User: A binder for this Coriobacteriia acetyltransferase faces a site that mixes greasy and aromatic side chains with acidic ones. How can it cover the first kind without stranding charges away from water?

Target: MAFCVEDIELGDDTSLLAELVACWRASVEATHTFLTPDDIERIAGYVPGAIASVAHLTVCRDESDQVAGFIGVDGAMIEMLFIHPSLRGCGLGPLLLDHAISEHGVTLVDVNEQNEQAVGFYEHCGFEVFDRSATDAMGDPFPILHMHLPRQHEIATD

Starting minibinder: MSELSKEEREEIKEILEEEPSENSRWVELEDGRLVFVDAETGEIETPALTKEQFDVLMKRLRSLSQ

Here is the predicted structure of the unmutated complex.
């Protein structure tokens, strides 16, 4: 299976934005981390703006030209990383993350402590926890791990 | 400032309790605050958020897979 990775300028491309929102919805529905189904439906209207306002957006497409995942970066921070659930385990996470590190200088990510799979993923890619908040940014009791790449980490070999 | 007051956090939670209009988008006001606006009617759908509140809301929305 071959994947194409491309930095994009979203602009007024409402069709591409809709594809990214659909990938977001599929990913979130499959994981159900923080949100009830009702929460997902309510916030879906805000998600296009959250995607469109990120400084750097990179999309991965499969052989059928369908969005397989995307990563959004602002400064050195990973702001979002969504992989279509049907394509998890295909190496798309590391592919998009490595692109963000090499092309956009990413070194930081915040991860919900209870999302053990995400924490494990970022640790596998060389990120390390350096701080912890007992609540999320909304003040809810969902602890956040603050993770960074060490300064000498240039390319993860495993 | 990186911390929000309880009232500022509650404003964000109240926004997430309401489903927005389909074509709404964020618009920055001259004072740097942001409002969510129906692109078809021009109707403002949220309180004016400080930049700090906006960043918190965006972080909540963006971090759902993390």
């Amino acid at each position: 299976m071959a994947f194409c990775v491309e930095d994009i300028e979203l602009g007024d491309d409402t069709s591409l934005l809709a594809e990214l929102v659909a990938c977001w919805r599929a990913s979130v529905e499959a994981t159900h981390t923080f949100l009830t189904p009702d929460d997902i439906e309510r916030i879906a209207g805000y998600v296009p703006g959250a995607i469109a306002s990120v400084a750097h957006l990179t999309v991965c497409r499969d052989e059928s030209d369908q969005v397989a995942g995307f990563i959004g970066v602002d400064g050195a921070m990973i702001e979002m990383l969504f992989i279509h659930p049907s394509l998890r385990g295909c190496g798309l996470g590391p592919l998009l993350l490595d692109h963000a590190i090499s092309e956009h200088g990413v070194t930081l990510v915040d991860v919900n402590e209870q999302n053990e799979q995400a924490v494990g993923f970022y640790e596998h890619c060389g990120f390390e926890v350096f701080d912890r908040s007992a609540t999320d940014a909304m003040g809810d009791p969902f602890p956040i791990l603050h993770m960074h790449l060490p300064r000498q980490h240039e390319i993860a070999t495993d | 400032m990186s911390e929000l007051s309880k009232e500022e956090r509650e404003e964000i939670k109240e926004i997430l309790e309401e489903e927005p209009s389909e074509n709404s988008r964020w618009v920055e006001l001259e004072d740097g605050r942001l409002v969510f606006v129906d692109a078809e009617t021009g109707e403002i759908e949220t309180p004016a958020l400080t930049k700090e509140q906006f960043d918190v809301l965006m972080k909540r929305l963006r971090s759902l897979s993390q």

Expert: The starting design uses two helices and a loop, meeting target Tyr46, Met138 and Phe82 and pairing basic residues with nearby acids. All structures and outcomes here are computed predictions, not measurements.

User: If we introduce P20E into the binder, should we expect improvement?

Expert: No, expect a decline. Loop residue Pro20 rests on target Gly45 and Tyr46, while glutamate yields no reliable placement. A charge may suit that surface poorly.

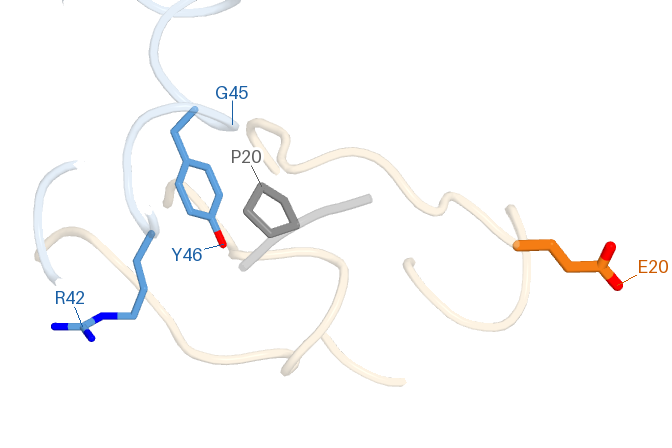
P20E overlaid on the earlier pose, with the old side chain gray, the new orange, and target Arg42, Gly45 and Tyr46 blue. Here and below, any dashes link polar atoms that lie close in one sampled model; the text counts only contacts that most of the models share.

User: Does P20V weaken or strengthen the grip?

Expert: It weakens the predicted grip. Valine touches the same target residues as proline, so local contacts don't explain the loss.

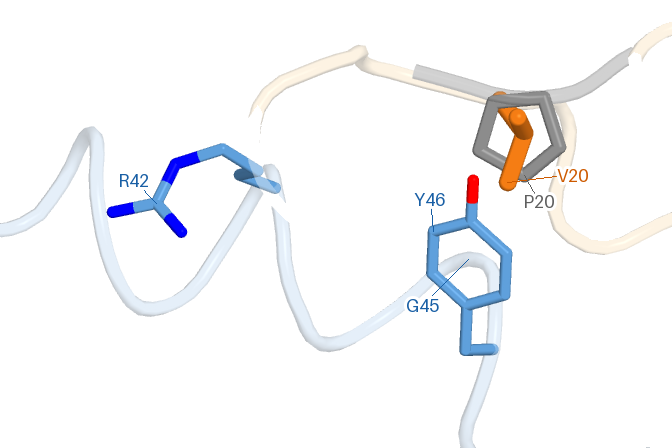
P20V beside target Gly45 and Tyr46.

User: What verdict would you give L61I?

Expert: Favourable; predicted binding rises. In the second helix, leucine contacts target Tyr46 and Ala50, and isoleucine adds Ile43 and Val47. Branching nearer the backbone seems to fit this hydrophobic patch better. This becomes the working design.

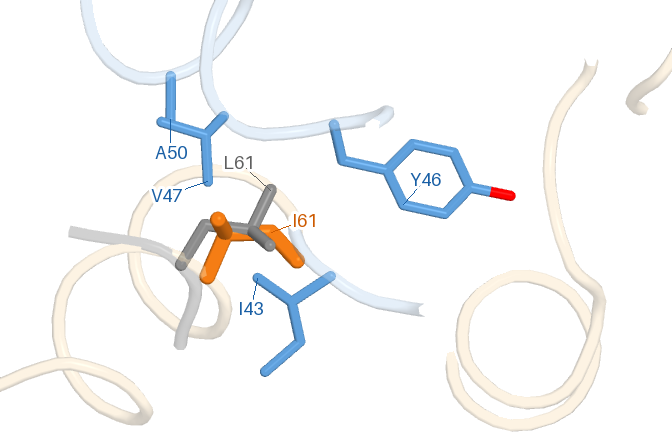
L61I with target Ile43, Tyr46, Val47 and Ala50.

User: Classify the mutant combining I61F and L64K.

Expert: Strongly affinity-reducing in the model, with no dependable pose. Both original residues touch target Ile43. The ring may crowd that patch, or lysine may bury a charge.

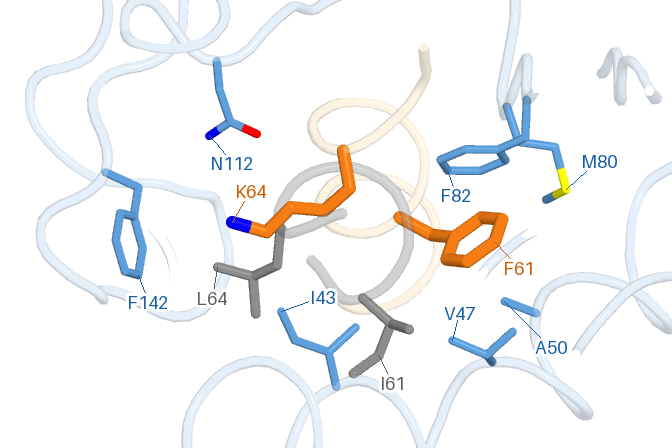
I61F and L64K near target Ile43, Val47 and Phe82.

User: How would you describe the impact of I15Y with R60I?

Expert: Very negative, the prediction suggests, with no clear docking. Binder Ile15 lies against target Tyr46, and binder Arg60 forms salt bridges with target Asp136 and Asp140. Either mutation could be responsible.

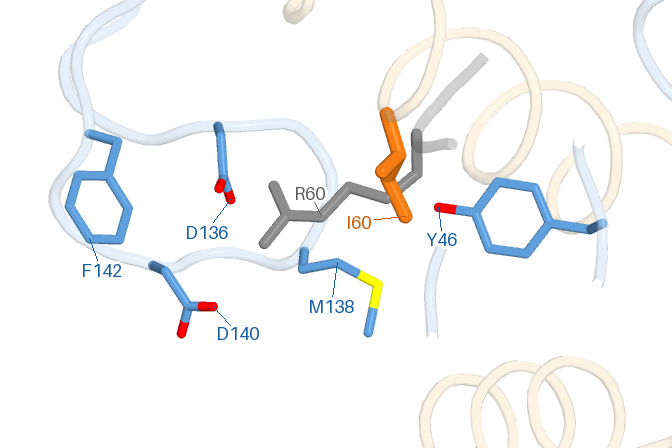
R60I near target Asp136, Met138 and Asp140.

User: Should we expect improvement from K13R with R60F?

Expert: No, expect no meaningful change, so neither is kept. Binder Arg13 retains the bridge to target Asp140 and adds a hydrogen bond to Met138's backbone. Phenylalanine surrenders both of position 60's bridges but still touches Met138. Those bridges may be dispensable, or the effects may cancel.

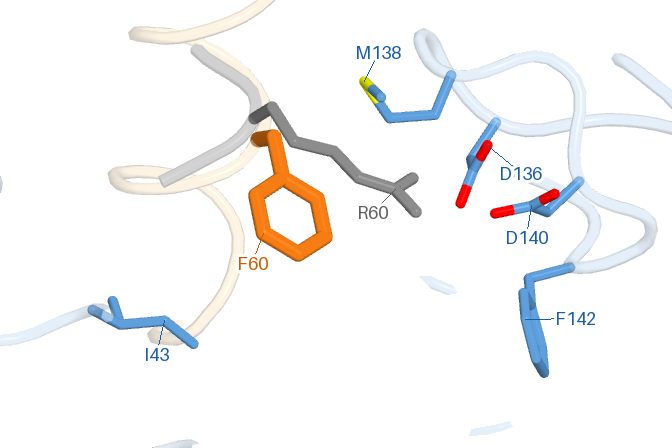
R60F near target Asp136, Met138 and Asp140.

User: Does R9E with S65I tighten or loosen the grip?

Expert: It greatly loosens the modelled grip, leaving the placement uncertain. Binder Arg9 hydrogen-bonds to target Met138's backbone, and binder Ser65 to target Trp24. Neither replacement is likely to reproduce its predecessor's bond.

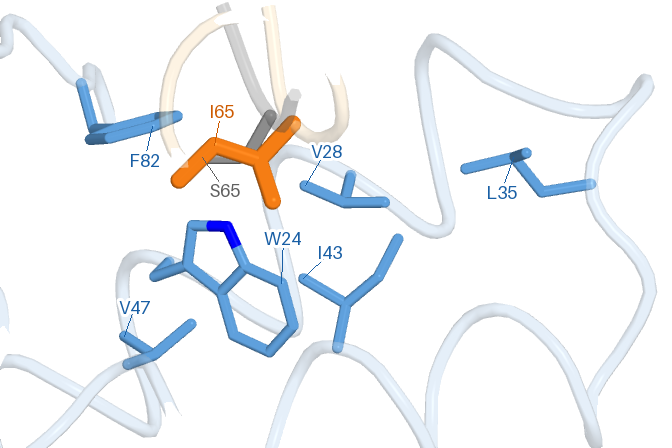
S65I near target Trp24 and Phe82.

User: What is the verdict on I61R?

Expert: Very unfavourable; predicted binding falls and no credible complex emerges. Arginine probably forces a long, charged side chain into the patch around target Ile43 and Val47 that isoleucine occupies.

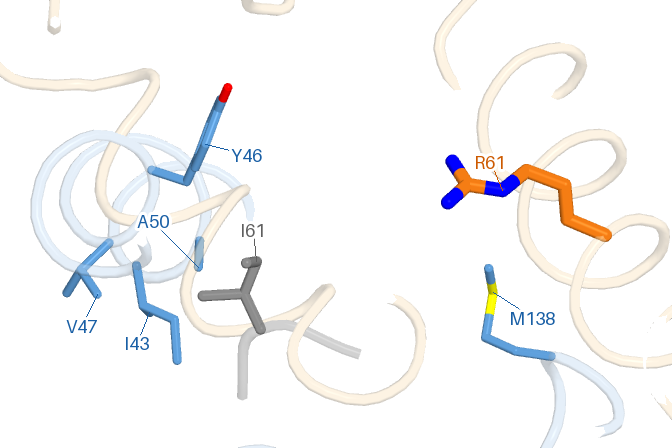
I61R overlaid on the earlier pose near target Ile43, Tyr46 and Val47.

User: Classify R9P with E17Y.

Expert: Affinity-reducing, as predicted in a different pose. Binder Arg9 holds target Met138 and binder Glu17 grazes target Arg42, but neither replacement makes a lasting contact. Proline may also distort the first helix.

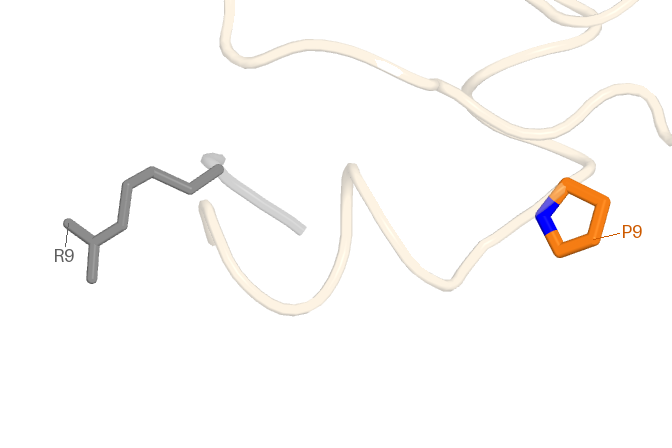
R9P, with the old binder overlaid on the new pose.

User: What impact do L64Y and S65Y have together?

Expert: Negative, by prediction. Binder position 64 moves from target Ile43 to Phe142, while position 65 trades target Trp24 and Phe82 for Val28, Leu35 and Ile43. The new packing apparently fails to repay what is lost, including serine's hydrogen bond.

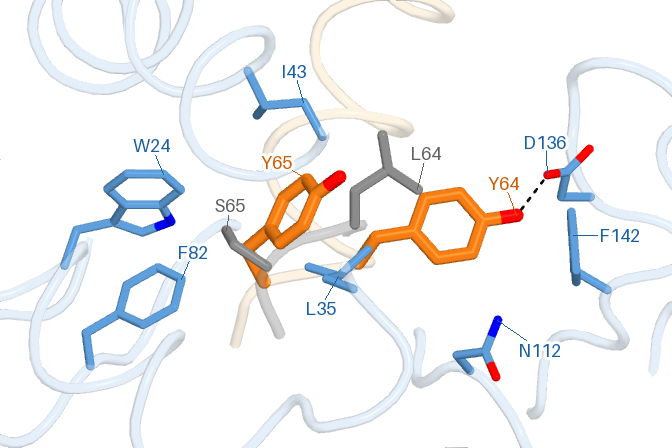
L64Y and S65Y near target Trp24, Ile43 and Phe142.

User: If we introduce R62F, should binding improve?

Expert: No, expect a decline. Binder Arg62 bridges to target Glu79 and hydrogen-bonds to Ser53 and the Ala50 backbone. Phenylalanine reaches target Trp24, Val47 and Phe82, but the polar network seems worth more.

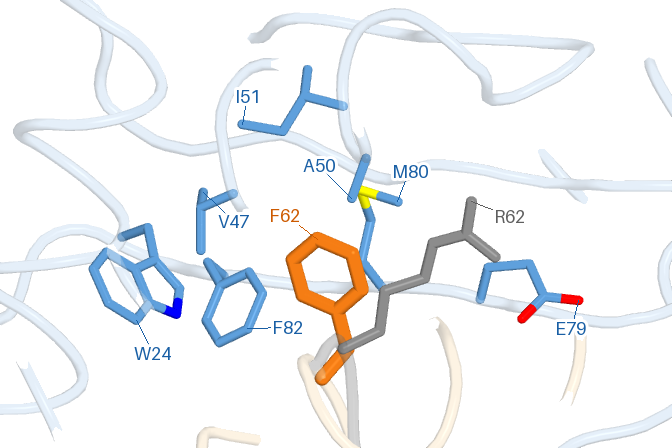
R62F among target Trp24, Glu79 and Phe82.

User: Does S65L weaken or strengthen the grip?

Expert: It sharply weakens the predicted grip, and no pose is convincing. This single mutation suggests that the space beside target Trp24 and Phe82 prefers serine's small, hydrogen-bonding side chain despite its aromatic lining.

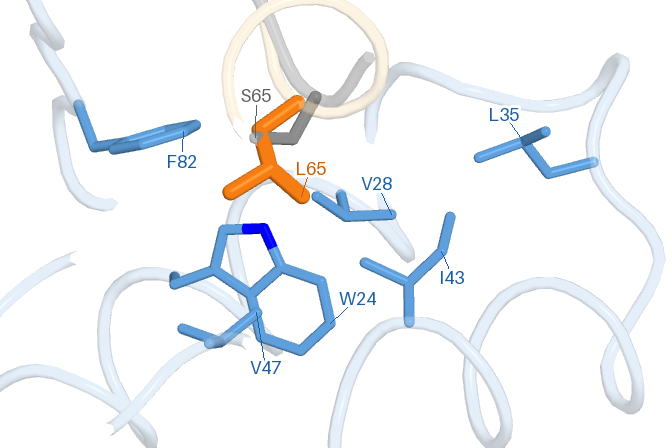
S65L near target Trp24 and Phe82.

User: What verdict would you give P20L with W26Y?

Expert: Favourable; computed binding rises. Leucine keeps the loop on target Gly45 and Tyr46. Binder position 26, on the first strand, shifts from target Tyr46 to Gly49 and Ser53, while binder Leu16 and Leu57 gain contact with Tyr46. The credit can't be divided, and both join the working design.

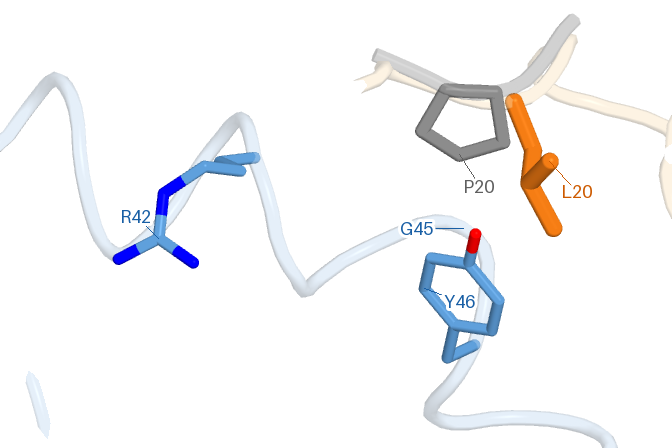
P20L beside target Gly45 and Tyr46.

User: Classify S63L.

Expert: Neutral in the prediction. Binder Ser63 has a backbone hydrogen bond with target Asn112, whereas leucine leans on target Asp110 and Ile144. The exchange looks even, and serine stays.

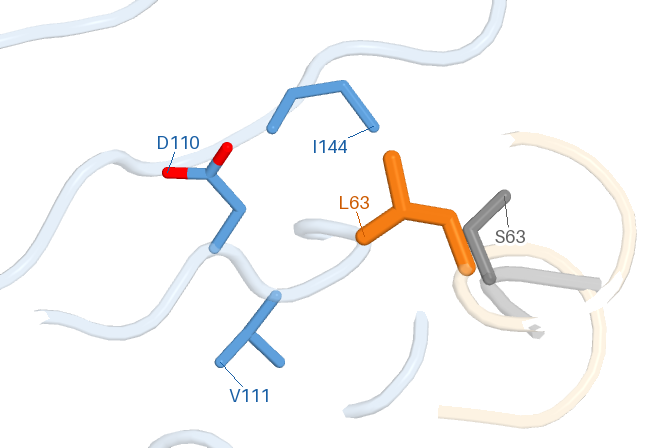
S63L with target Asp110, Val111 and Ile144.

User: How would you describe the impact of E19R?

Expert: Positive, the model suggests. The loop's glutamate sits against target Glu41, another acid. Arginine instead bridges to target Asp38 and lies along Arg42, plausibly turning repulsion into attraction. The working design takes it.

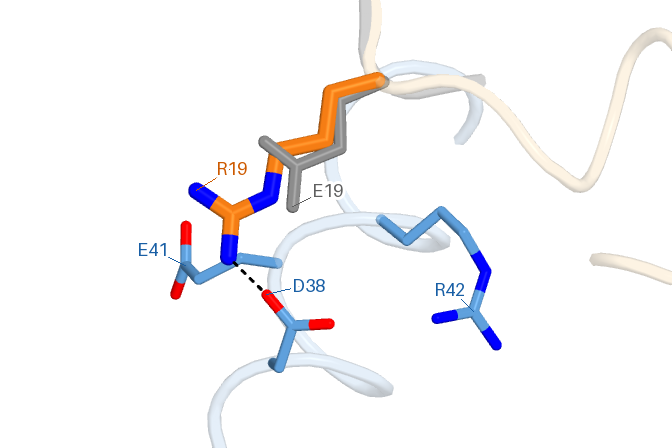
E19R with target Asp38, Glu41 and Arg42.

User: Should we expect R19L to improve on that?

Expert: No, expect a decline. Leucine touches target Glu41 and Arg42 but cannot pair with Asp38, which suggests that the charge matters.

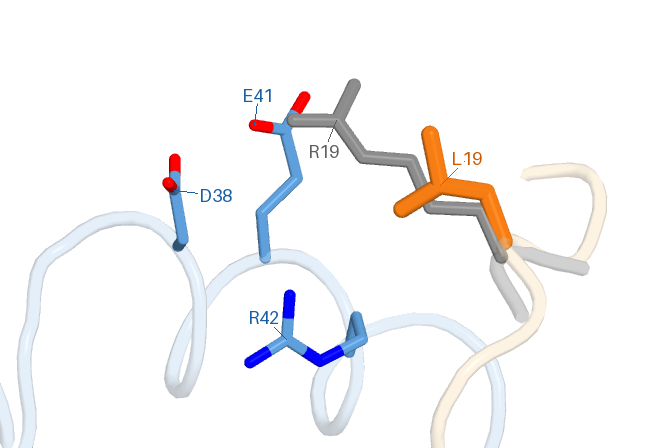
R19L with target Asp38, Glu41 and Arg42.

User: Does K59A with L64F strengthen or weaken the grip?

Expert: It weakens the predicted grip severely, leaving no trustworthy arrangement. Alanine removes binder Lys59's bridge to target Glu79. Phenylalanine may also overfill leucine's niche among target Val28, His32, Leu35 and Ile43.

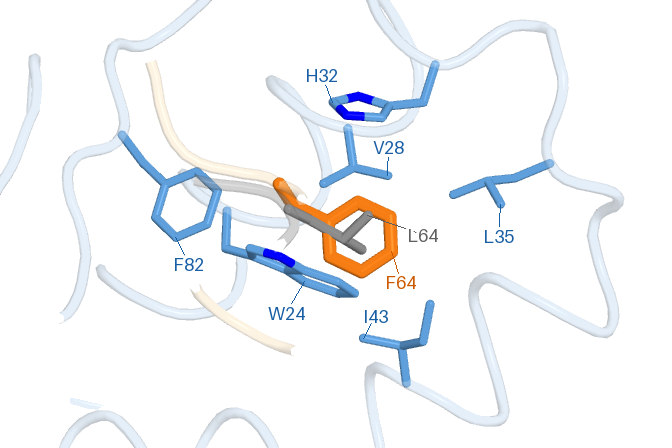
L64F near target Val28, His32, Leu35 and Ile43.

User: What is the verdict on R60Y with S63L?

Expert: Favourable; predicted binding rises, and both enter the working design. Tyrosine gives up arginine's bridges but stays on target Met138. Where serine only brushes target Asn112, leucine makes a backbone hydrogen bond and covers Asp110, Val111 and Ile144. S63L alone is neutral on an earlier design, so the gain may depend on tyrosine or the combination.

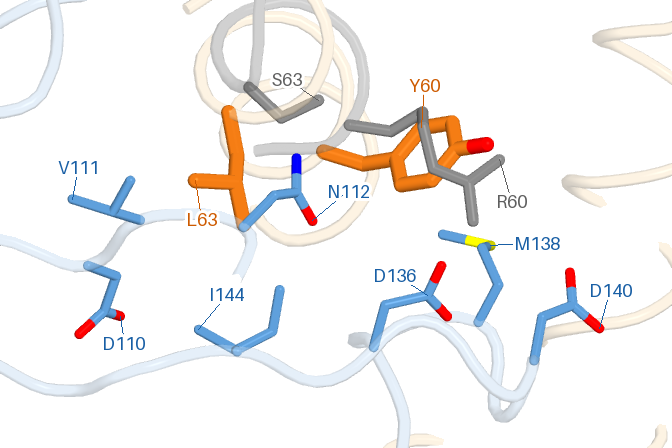
R60Y and S63L with target Asp110, Asn112, Met138 and Ile144.

User: Classify R25L with K59N.

Expert: Strongly affinity-reducing by prediction, with the docking unresolved. Binder Arg25 lies against target Leu17 and Pro48, and binder Lys59 pairs with target Glu79. Both mutants replacing that lysine fare badly, though neither isolates it.

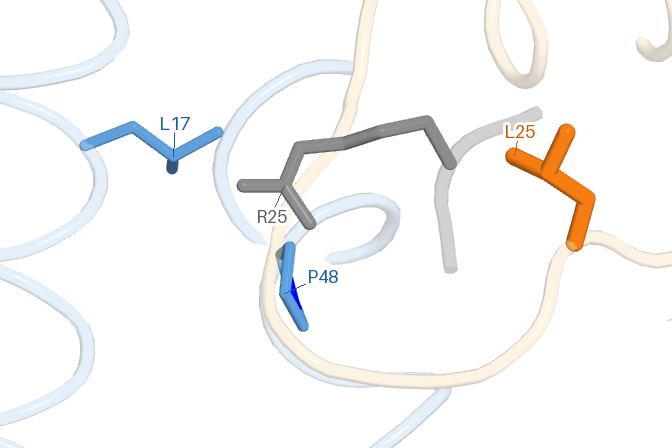
R25L overlaid on the earlier pose near target Leu17 and Pro48.

User: Which design is best overall, and what does this target want?

Expert: The best carries E19R, P20L, W26Y, R60Y, L61I and S63L. It is predicted to bind far better than the start, with a confidently modelled interface.

Its sequence: MSELSKEEREEIKEILEERLSENSRYVELEDGRLVFVDAETGEIETPALTKEQFDVLMKYIRLLSQ

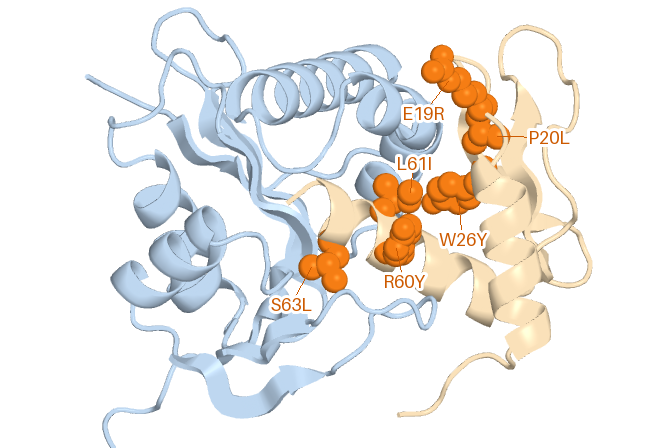
The final complex, with the target pale blue, the binder pale orange and mutated side chains as orange spheres.

The predictions favour hydrophobic cover around two target residues. Tyr46 is surrounded by binder Ile15, Leu16, Leu20, Phe36, Leu57 and Ile61, and Met138 by binder Arg9, Ile12, Lys13 and Tyr60. On the binder, isoleucine is the best residue tried at 61, while Leu20 with Tyr26, and Tyr60 with Leu63, help as pairs.

They also favour specific polar partners: binder Arg19 for target Asp38, binder Arg62 and probably Lys59 for target Glu79, and binder Ser65 for target Trp24. They argue against glutamate or valine at binder position 20, arginine at 61, phenylalanine at 62 and large side chains at 65. Leucine is the safest choice at 64, although its replacements appear only alongside other mutations.